The binder covers a largely helical surface of the lysophospholipase L1-like esterase from Dielma fastidiosa, where exposed aromatic and aliphatic side chains lie among acidic ones.

Target sequence: MNQRELQDRCEAYQVDKIMQIQAWGEQAHEGSFVLLGDSLINRFDEHLLDINKEVINCGIDGATSQTLYLVLDSVIRMKPDKIIFLIGTNDLDDAHEFDCLDITFALYNMISSISRQLRAVKIGIMTPLPIDESRQKTRARNNRTLKMLGNEMMALKDELNHVEVLDLFALFSDAQGSLIDEMTTDGLHLNAQGYERLANRLNEWLVSF

Starting minibinder, 66 residues: MILRFLKIDIQKITYDKERNRIIIDAVVIDRSGKRHPITVIVENVDSMTHGIALFFVENEYKKRYR

The predicted pose of the binder on its target:
């Protein structure tokens, strides 16, 4: 999909990153580790990962599960050993209002496509984090729906045997179920301390994953 | 029968050179197991990948059956 076609199907600020991912996907990156998601992934410093393999950061600011369709074939052409998703927070936002079933429908069909084409790939899903609802005021997105989305993502394992799910919700929740204030800049995006916590948990998971 | 997730089955992707458009023939299997044949026409496009086809089919399904 060229630049003009993308401008009709995604936000203008996403086009450059999508085209970069498409360019990376013009060649195989055998043995690589793909991170696939939104701004939480895009802003993640992959050097925090304790891994001796190529890491390809396919985070797209503002991405929804629908956005990920636009790069799916590029990621498959990279021939990675592992693909890890972190997606769904923007889907629930007032601008999109996708429900949990819409999001897991997309994930199911994307992962089925990947698994059919990359028989040995390992696929991981990190569940959405909580938000600070006092700072991130939306009508449709709240911590109840974010937790429900994580629960539906857990159910993907029932149909997709090669999928592992890492539940991040509790890891980032305070006693009120809100995003831990010290981990965030605005009640949604992580600060340096938040990314250190994410990286530490992800490094533990990658040992056994 | 009840499925946990909606399933998209891309049947055929055809380039109509005369009209410069892509025709996607698919079946969406809903959670009750009912099959919905769906054809999507994408104008002014001469190539289509499987992932992009999934995008168009899902959006068309949701327009018709949401």
């Amino acid at each position: 999909m060229n630049q003009r076609e993308l401008q009709d199907r995604c936000e203008a600020y996403q086009v450059d990153k999508i085209m970069q991912i498409q360019a990376w996907g013009e060649q195989a990156h055998e043995g690589s580790f793909v991170l696939l998601g939104d701004s939480l992934i895009n802003r993640f410093d992959e050097h925090l990962l304790d891994i001796n393999k190529e890491v390809i950061n396919c985070g797209i600011d503002g991405a929804t599960s629908q956005t990920l369709y636009l790069v799916l074939d590029s990621v498959i052409r990279m021939k990675p050993d592992k693909i890890i998703f972190l997606i769904g927070t923007n889907d629930l936002d007032d601008a999109h209002e996708f429900d949990c079933l819409d999001i897991t429908f997309a994930l199911y069909n994307m992962i089925s496509s990947i698994s059919r084409q990359l028989r040995a790939v390992k696929i991981g899903i990190m569940t959405p984090l909580p938000i600070d609802e006092s700072r991130q005021k939306t009508r449709a997105r709240n911590n109840r729906t974010l937790k429900m989305l994580g629960n539906e993502m857990m159910a993907l394992k029932d149909e997709l045997n090669h999928v592992e799910v890492l539940d991040l919700f509790a890891l980032f929740s305070d006693a009120q179920g809100s995003l831990i204030d010290e981990m965030t800049t605005d009640g949604l995006h992580l600060n340096a301390q938040g990314y250190e916590r994410l990286a530490n948990r992800l490094n533990e998971w990658l040992v056994s994953f | 029968m009840i499925l946990r997730f909606l399933k998209i089955d891309i049947q055929k992707i055809t380039y109509d050179k005369e009209r410069n458009r892509i025709i996607i023939d698919a079946v969406v299997i809903d959670r009750s197991g009912k099959r919905h044949p769906i054809t999507v026409i994408v104008e002014n496009v001469d190539s289509m990948t499987h992932g992009i086809a999934l995008f168009f089919v899902e959006n068309e399904y949701k327009k018709r059956y949401r």

The binder's N-terminal loop and first strand lie across target Phe105, Tyr108 and Asn109, while its helix covers target Tyr69, Leu70 and Asp73. All structures and outcomes here are computed predictions; no binding has been measured. Each step mutates the reference, the best design so far, and its mutations are kept only if they improve on it.

## Step 1: Lys7Ser and Leu54Lys

Predicted affinity decreases sharply with Lys7Ser and Leu54Lys. In the reference, strand residue Lys7 rests against target Tyr108, and helix residue Leu54 against target Tyr69. The variant cannot be placed reliably, perhaps because a charge enters a hydrophobic contact.

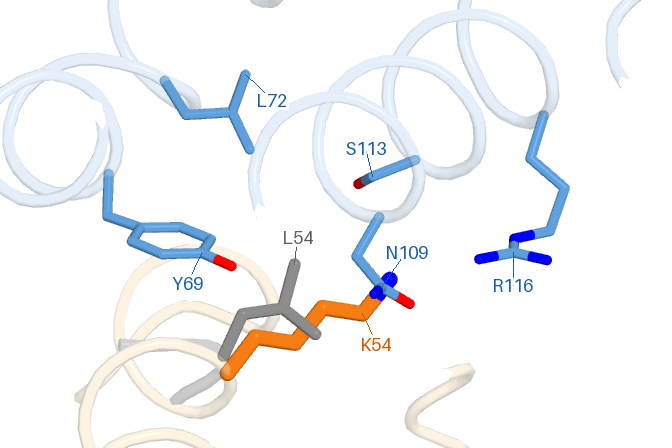
Leu54Lys overlaid on the reference pose near target Tyr69, with the old side chain gray, the new one orange and target residues blue. These views use one predicted model apiece and draw its polar contacts as dashes; some don't hold up in repeat predictions, and the text doesn't count them.

## Step 2: Lys7Trp and His50Ala

Lys7Trp with His50Ala gives a much poorer predicted binder. Tryptophan still meets target Tyr108, but alanine in the helix cannot replace histidine's hydrogen bond to target Ser113. The backbone bond from binder Leu6 to target Asn109 also disappears, so both regions may suffer.

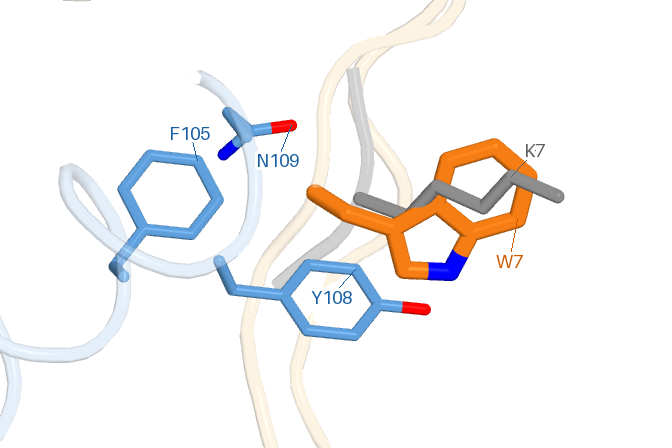
Lys7Trp beside target Phe105, Tyr108 and Asn109.

## Step 3: Phe55Ile and Lys62Thr

The helix mutations Phe55Ile and Lys62Thr bring a large predicted loss. Phe55 normally lies against target Gln66 and Tyr69, whereas Lys62 only grazes the target. No dependable pose emerges; both replacements are beta-branched and may strain the helix.

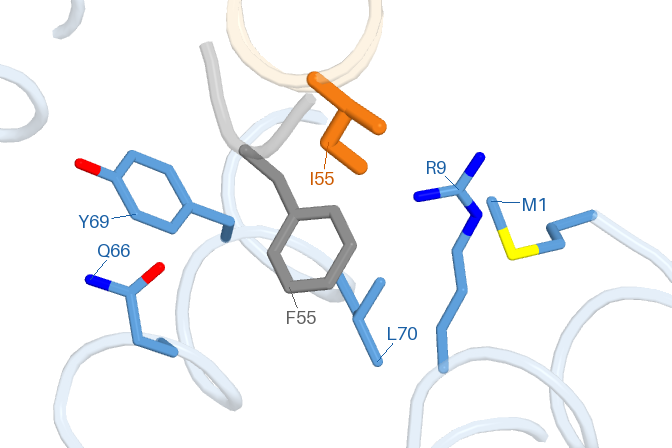
Phe55Ile near target Gln66, Tyr69 and Leu70.

## Step 4: Thr49Arg, Gly51Tyr and Asn59His

Predicted binding is far weaker with Thr49Arg, Gly51Tyr and Asn59His. At the start of the reference helix, Thr49 and the Gly51 backbone hydrogen-bond to target Asp73; Asn59 is marginal. Bulky replacements could crowd this close approach, although the variant's placement is uncertain.

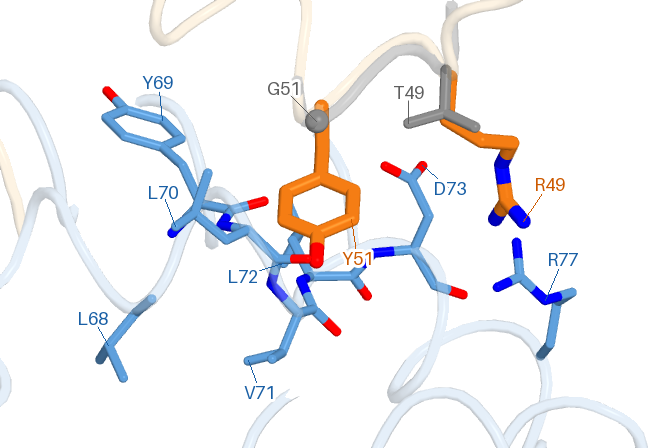
Gly51Tyr and Thr49Arg overlaid on the reference pose near target Asp73 and Arg77.

## Step 5: Lys7Gln and Ile52Thr

With Lys7Gln and Ile52Thr, predicted affinity is much lower. Gln7 stays against target Tyr108 and adds a hydrogen bond to it, but Thr52 gives up isoleucine's packing with target Met1 and Leu70. This lost hydrophobic contact in the helix is a plausible cause.

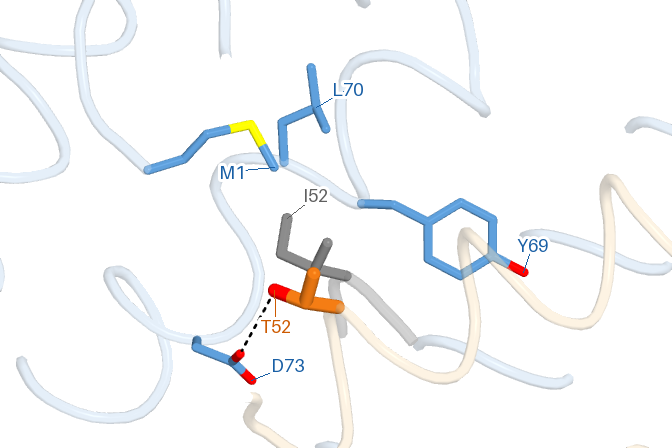
Ile52Thr near target Met1, Leu70 and Asp73.

## Step 6: Lys7Glu and Arg66Lys

Lys7Glu and Arg66Lys weaken predicted binding greatly. The contacts explain little: Glu7 still touches target Tyr108, and terminal Lys66 keeps the salt bridge to target Asp102 while adding Asp99. Binder Phe5 does lose target Ala155, and glutamate may be unwelcome near target Glu159.

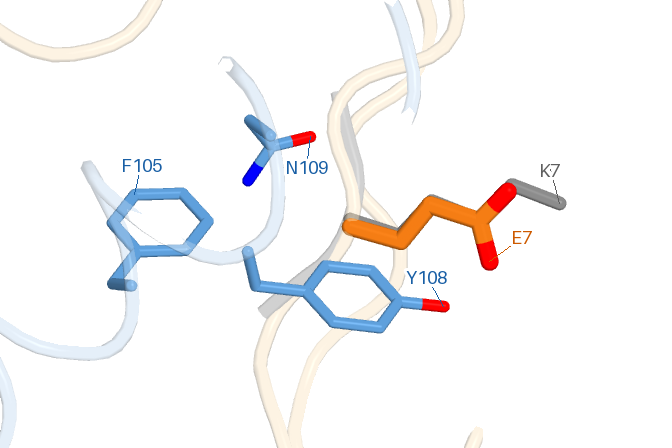
Lys7Glu beside target Tyr108 and Asn109.

## Step 7: Phe55Glu, Lys62Arg and Arg66Glu

A large predicted loss follows Phe55Glu, Lys62Arg and Arg66Glu. Without a trustworthy pose, the explanation is tentative: one carboxylate replaces the ring against target Tyr69, and another replaces the positive partner of target Asp102.

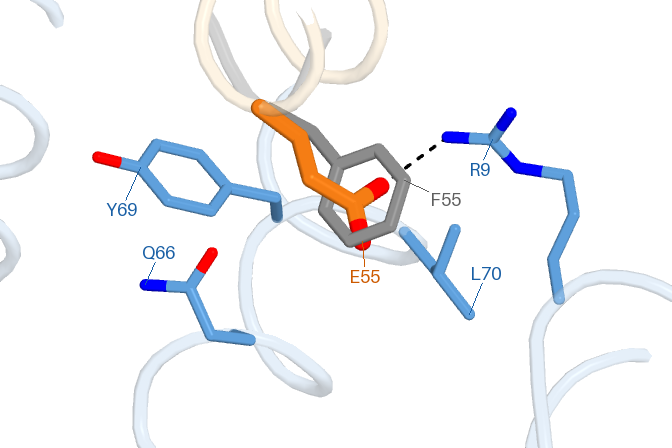
Phe55Glu near target Gln66, Tyr69 and Leu70.

## Step 8: Arg4Ser, Phe5Ile and Glu58Leu

Together, Arg4Ser, Phe5Ile and Glu58Leu make a far poorer predicted binder. In the binder's loop, serine forfeits the salt bridge to target Glu152, and isoleucine no longer reaches target Thr104, Ala155 or Leu156. In the helix, Leu58 retains target Phe105 but cannot hydrogen-bond to Gln66 or Tyr69. The shorter loop side chains may account for much of the loss.

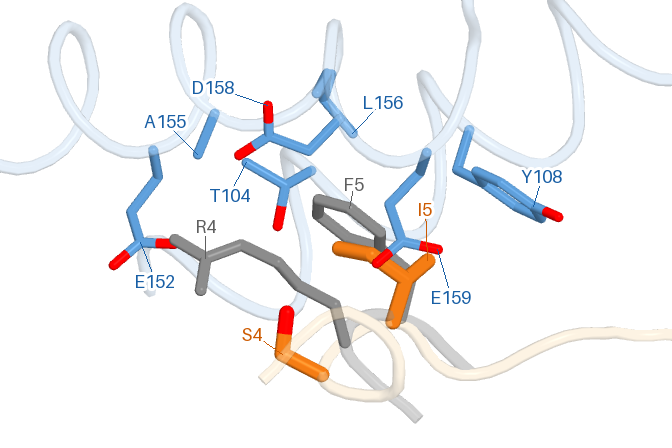
Phe5Ile and Arg4Ser near target Tyr108, Glu152 and Leu156.

## Step 9: Leu54Ile and Lys62Arg

Predicted affinity decreases steeply with Leu54Ile and Lys62Arg, and no reliable complex is obtained. Branching close to the helix backbone may spoil the fit against target Tyr69, but arginine's share cannot be separated.

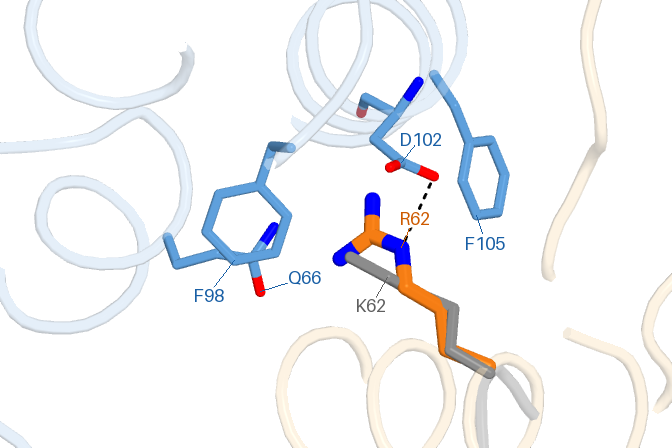
Lys62Arg near target Gln66, Phe98 and Asp102.

## Step 10: Phe5Tyr and Phe55Met

Phe5Tyr and Phe55Met yield a predicted gain, and both enter the reference. Tyr5 preserves most of the ring's contacts and adds a hydrogen bond to the backbone of target Leu156. Flexible Met55 keeps target Tyr69 and exchanges Gln66 for the hydrophobic Leu70. Either change could be responsible.

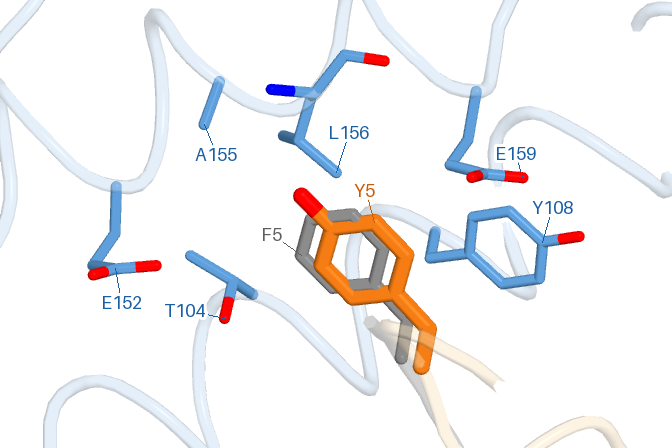
Phe5Tyr among target Thr104, Tyr108, Leu156 and Glu159.

## Step 11: Ile52Trp and Phe56Trp

Predicted binding is much weaker with Ile52Trp and Phe56Trp. Trp52 extends from target Met1 to Arg9 and Leu70, and Trp56 stays against Arg9, yet the distant binder Tyr5 loses its bond to target Leu156. The larger rings on the helix may shift the whole binder.

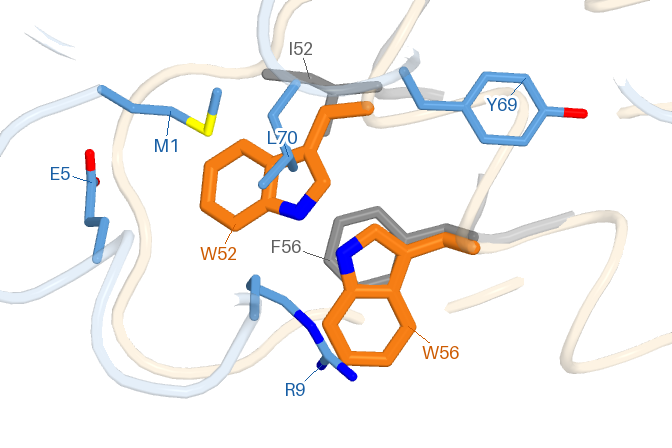
Ile52Trp and Phe56Trp near target Met1, Arg9 and Leu70.

## Step 12: Tyr5Phe and Val45Met

Tyr5Phe and Val45Met leave predicted affinity about unchanged, so neither is kept. Phe5 drops the hydrogen bond to target Leu156 but regains Ala155, while loop residue Met45 reaches target Met1 and Glu5. These effects may cancel, or each may be small.

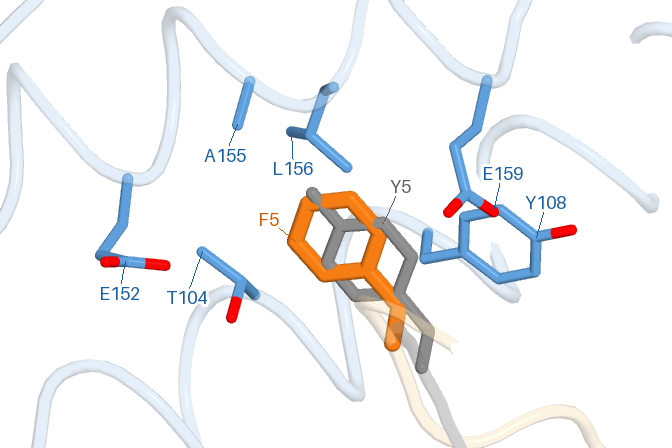
Tyr5Phe near target Tyr108, Ala155 and Leu156.

## Step 13: Lys7His and Glu58Phe

Predicted binding is essentially level with Lys7His and Glu58Phe, and the reference stands. His7 remains against target Tyr108. Phe58 trades hydrogen bonds with target Gln66 and Tyr69 for contact with Asp102 and Phe105, suggesting that packing can substitute for polar bonds here.

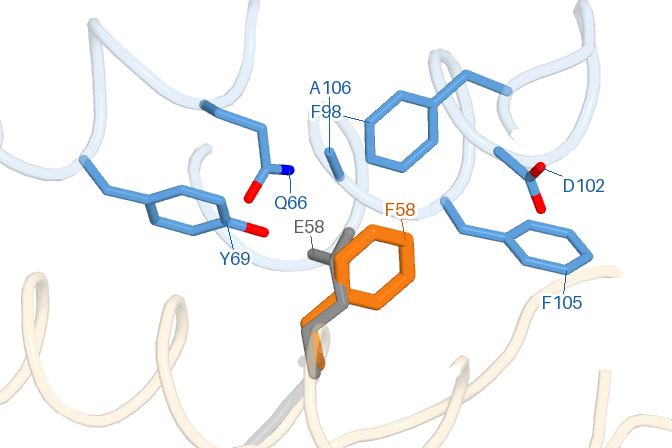
Glu58Phe among target Gln66, Tyr69, Asp102 and Phe105.

## Step 14: Leu3Ser and Val45Met

Predicted affinity increases with the loop mutations Leu3Ser and Val45Met, and both are carried forward. Where Leu3 has no lasting contact, Ser3 hydrogen-bonds to target Glu159, which now also engages binder Lys7 and the binder's Arg4 backbone. Met45 again meets target Met1 and Glu5. Its neutral showing in step 12 points toward the serine, although neither mutation is tested alone.

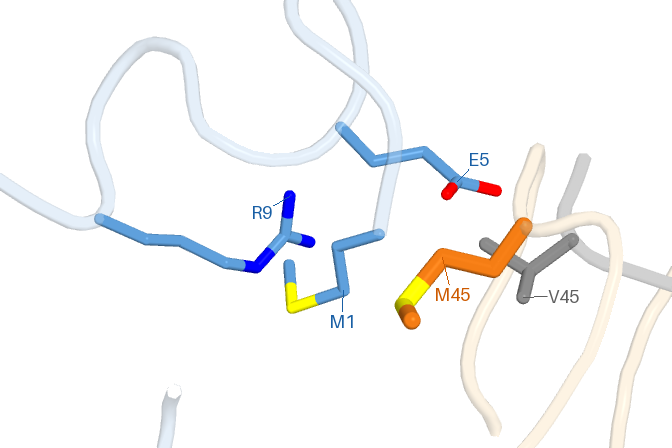
Val45Met near target Met1, Glu5 and Arg9.

## Step 15: Lys7Phe and Gly51Tyr

Lys7Phe with Gly51Tyr produces a large predicted loss. Tyr51 makes extensive new contacts, including target Leu72, Ser113 and Gln117, but Phe7 leaves target Tyr108 and Glu159 for Arg116. Binder Tyr5 and Leu6 also lose their hydrogen bonds to the target. Bulk in place of glycine may lever the loop out of position.

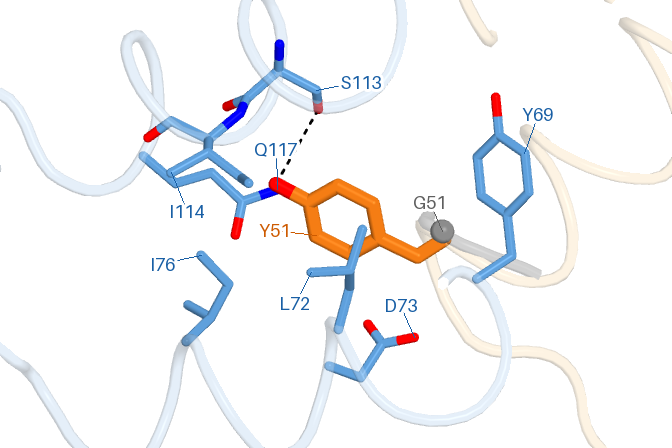
Gly51Tyr near target Leu72, Asp73, Ser113 and Gln117.

## Step 16: Tyr5Met and Asn59Leu

Predicted affinity is lower with Tyr5Met and Asn59Leu. Met5 keeps the packing partners but lacks tyrosine's bonds to the target backbone, and the salt bridge from binder Lys7 to target Glu159 is lost. Leu59, like asparagine, only brushes target Gln66. Since phenylalanine appears tolerated at position 5, the missing ring may matter more than the hydroxyl.

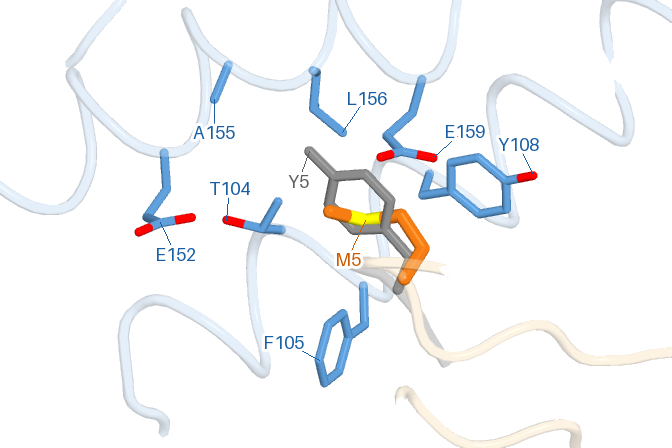
Tyr5Met among target Phe105, Tyr108, Leu156 and Glu159.

## Step 17: Leu6Met and Arg66His

The variant carrying Leu6Met and Arg66His is a poorer predicted binder. Met6 reproduces leucine's contacts with target Phe105 and Asn109. The shorter, mostly neutral His66 loses the salt bridge to target Asp102, which seems the likelier cause.

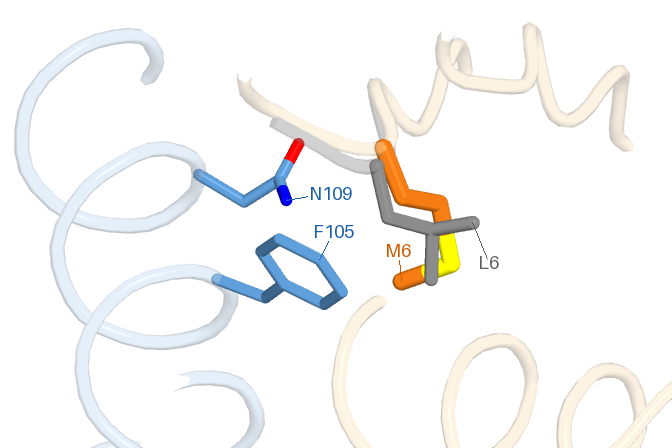
Leu6Met beside target Phe105 and Asn109.

## Step 18: Tyr5Phe, Thr49Glu and Glu58Gln

Predicted binding is stronger with Tyr5Phe, Thr49Glu and Glu58Gln, and all three are kept. Phe5 gives up its bonds to the target backbone and settles against Ala155. Glu49 forms a salt bridge with target Arg77, despite the like charge of nearby Asp73. Gln58 keeps the bond to target Tyr69, loses Gln66, and gains contact with Phe105 and bonds to the Asp102 and Ala106 backbones. An amide can donate hydrogen bonds where a carboxylate cannot, which may help, but the gain belongs to the combination.

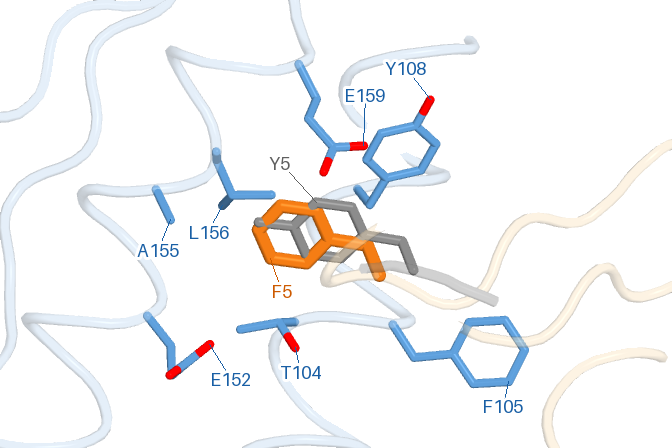
Tyr5Phe among target Thr104, Tyr108, Ala155 and Leu156.

## The resulting interface

The best design is that of step 18, a far better predicted binder than the start. It carries Leu3Ser, Val45Met, Thr49Glu, Phe55Met and Glu58Gln, with position 5 back at phenylalanine.

Final sequence: MISRFLKIDIQKITYDKERNRIIIDAVVIDRSGKRHPITVIVENMDSMEHGIALMFVQNEYKKRYR

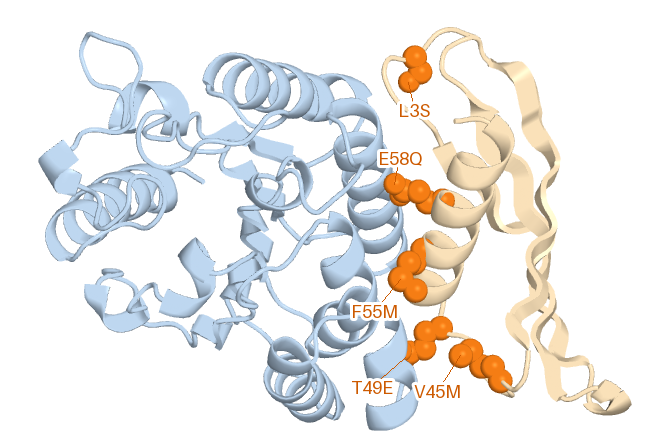
The final complex, with the target pale blue, the binder pale orange and side chains that differ from the start as orange spheres.

Because the mutations come in groups, preferences at single positions remain inferences. In the binder's N-terminal segment, the predictions favor an aromatic ring at position 5, beside target Tyr108 and Leu156. Hydrophobic residues at 6 and 8 cover target Phe105 while their backbones bond to Asn109. Along the helix, they favor leucine at 54 and methionine at 55 against target Tyr69, isoleucine at 52 against Leu70, and glutamine at 58 within reach of the target backbone.

Around this core, the predictions favor complementary polar groups: binder Ser3 and Lys7 for target Glu159, binder Arg4 for Glu152, Glu49 for target Arg77, and Arg66 for target Asp102. They disfavor charge at binder positions 54 and 55, a small polar or oversized residue at 52, and bulk in place of Gly51, even where the larger side chain adds contacts.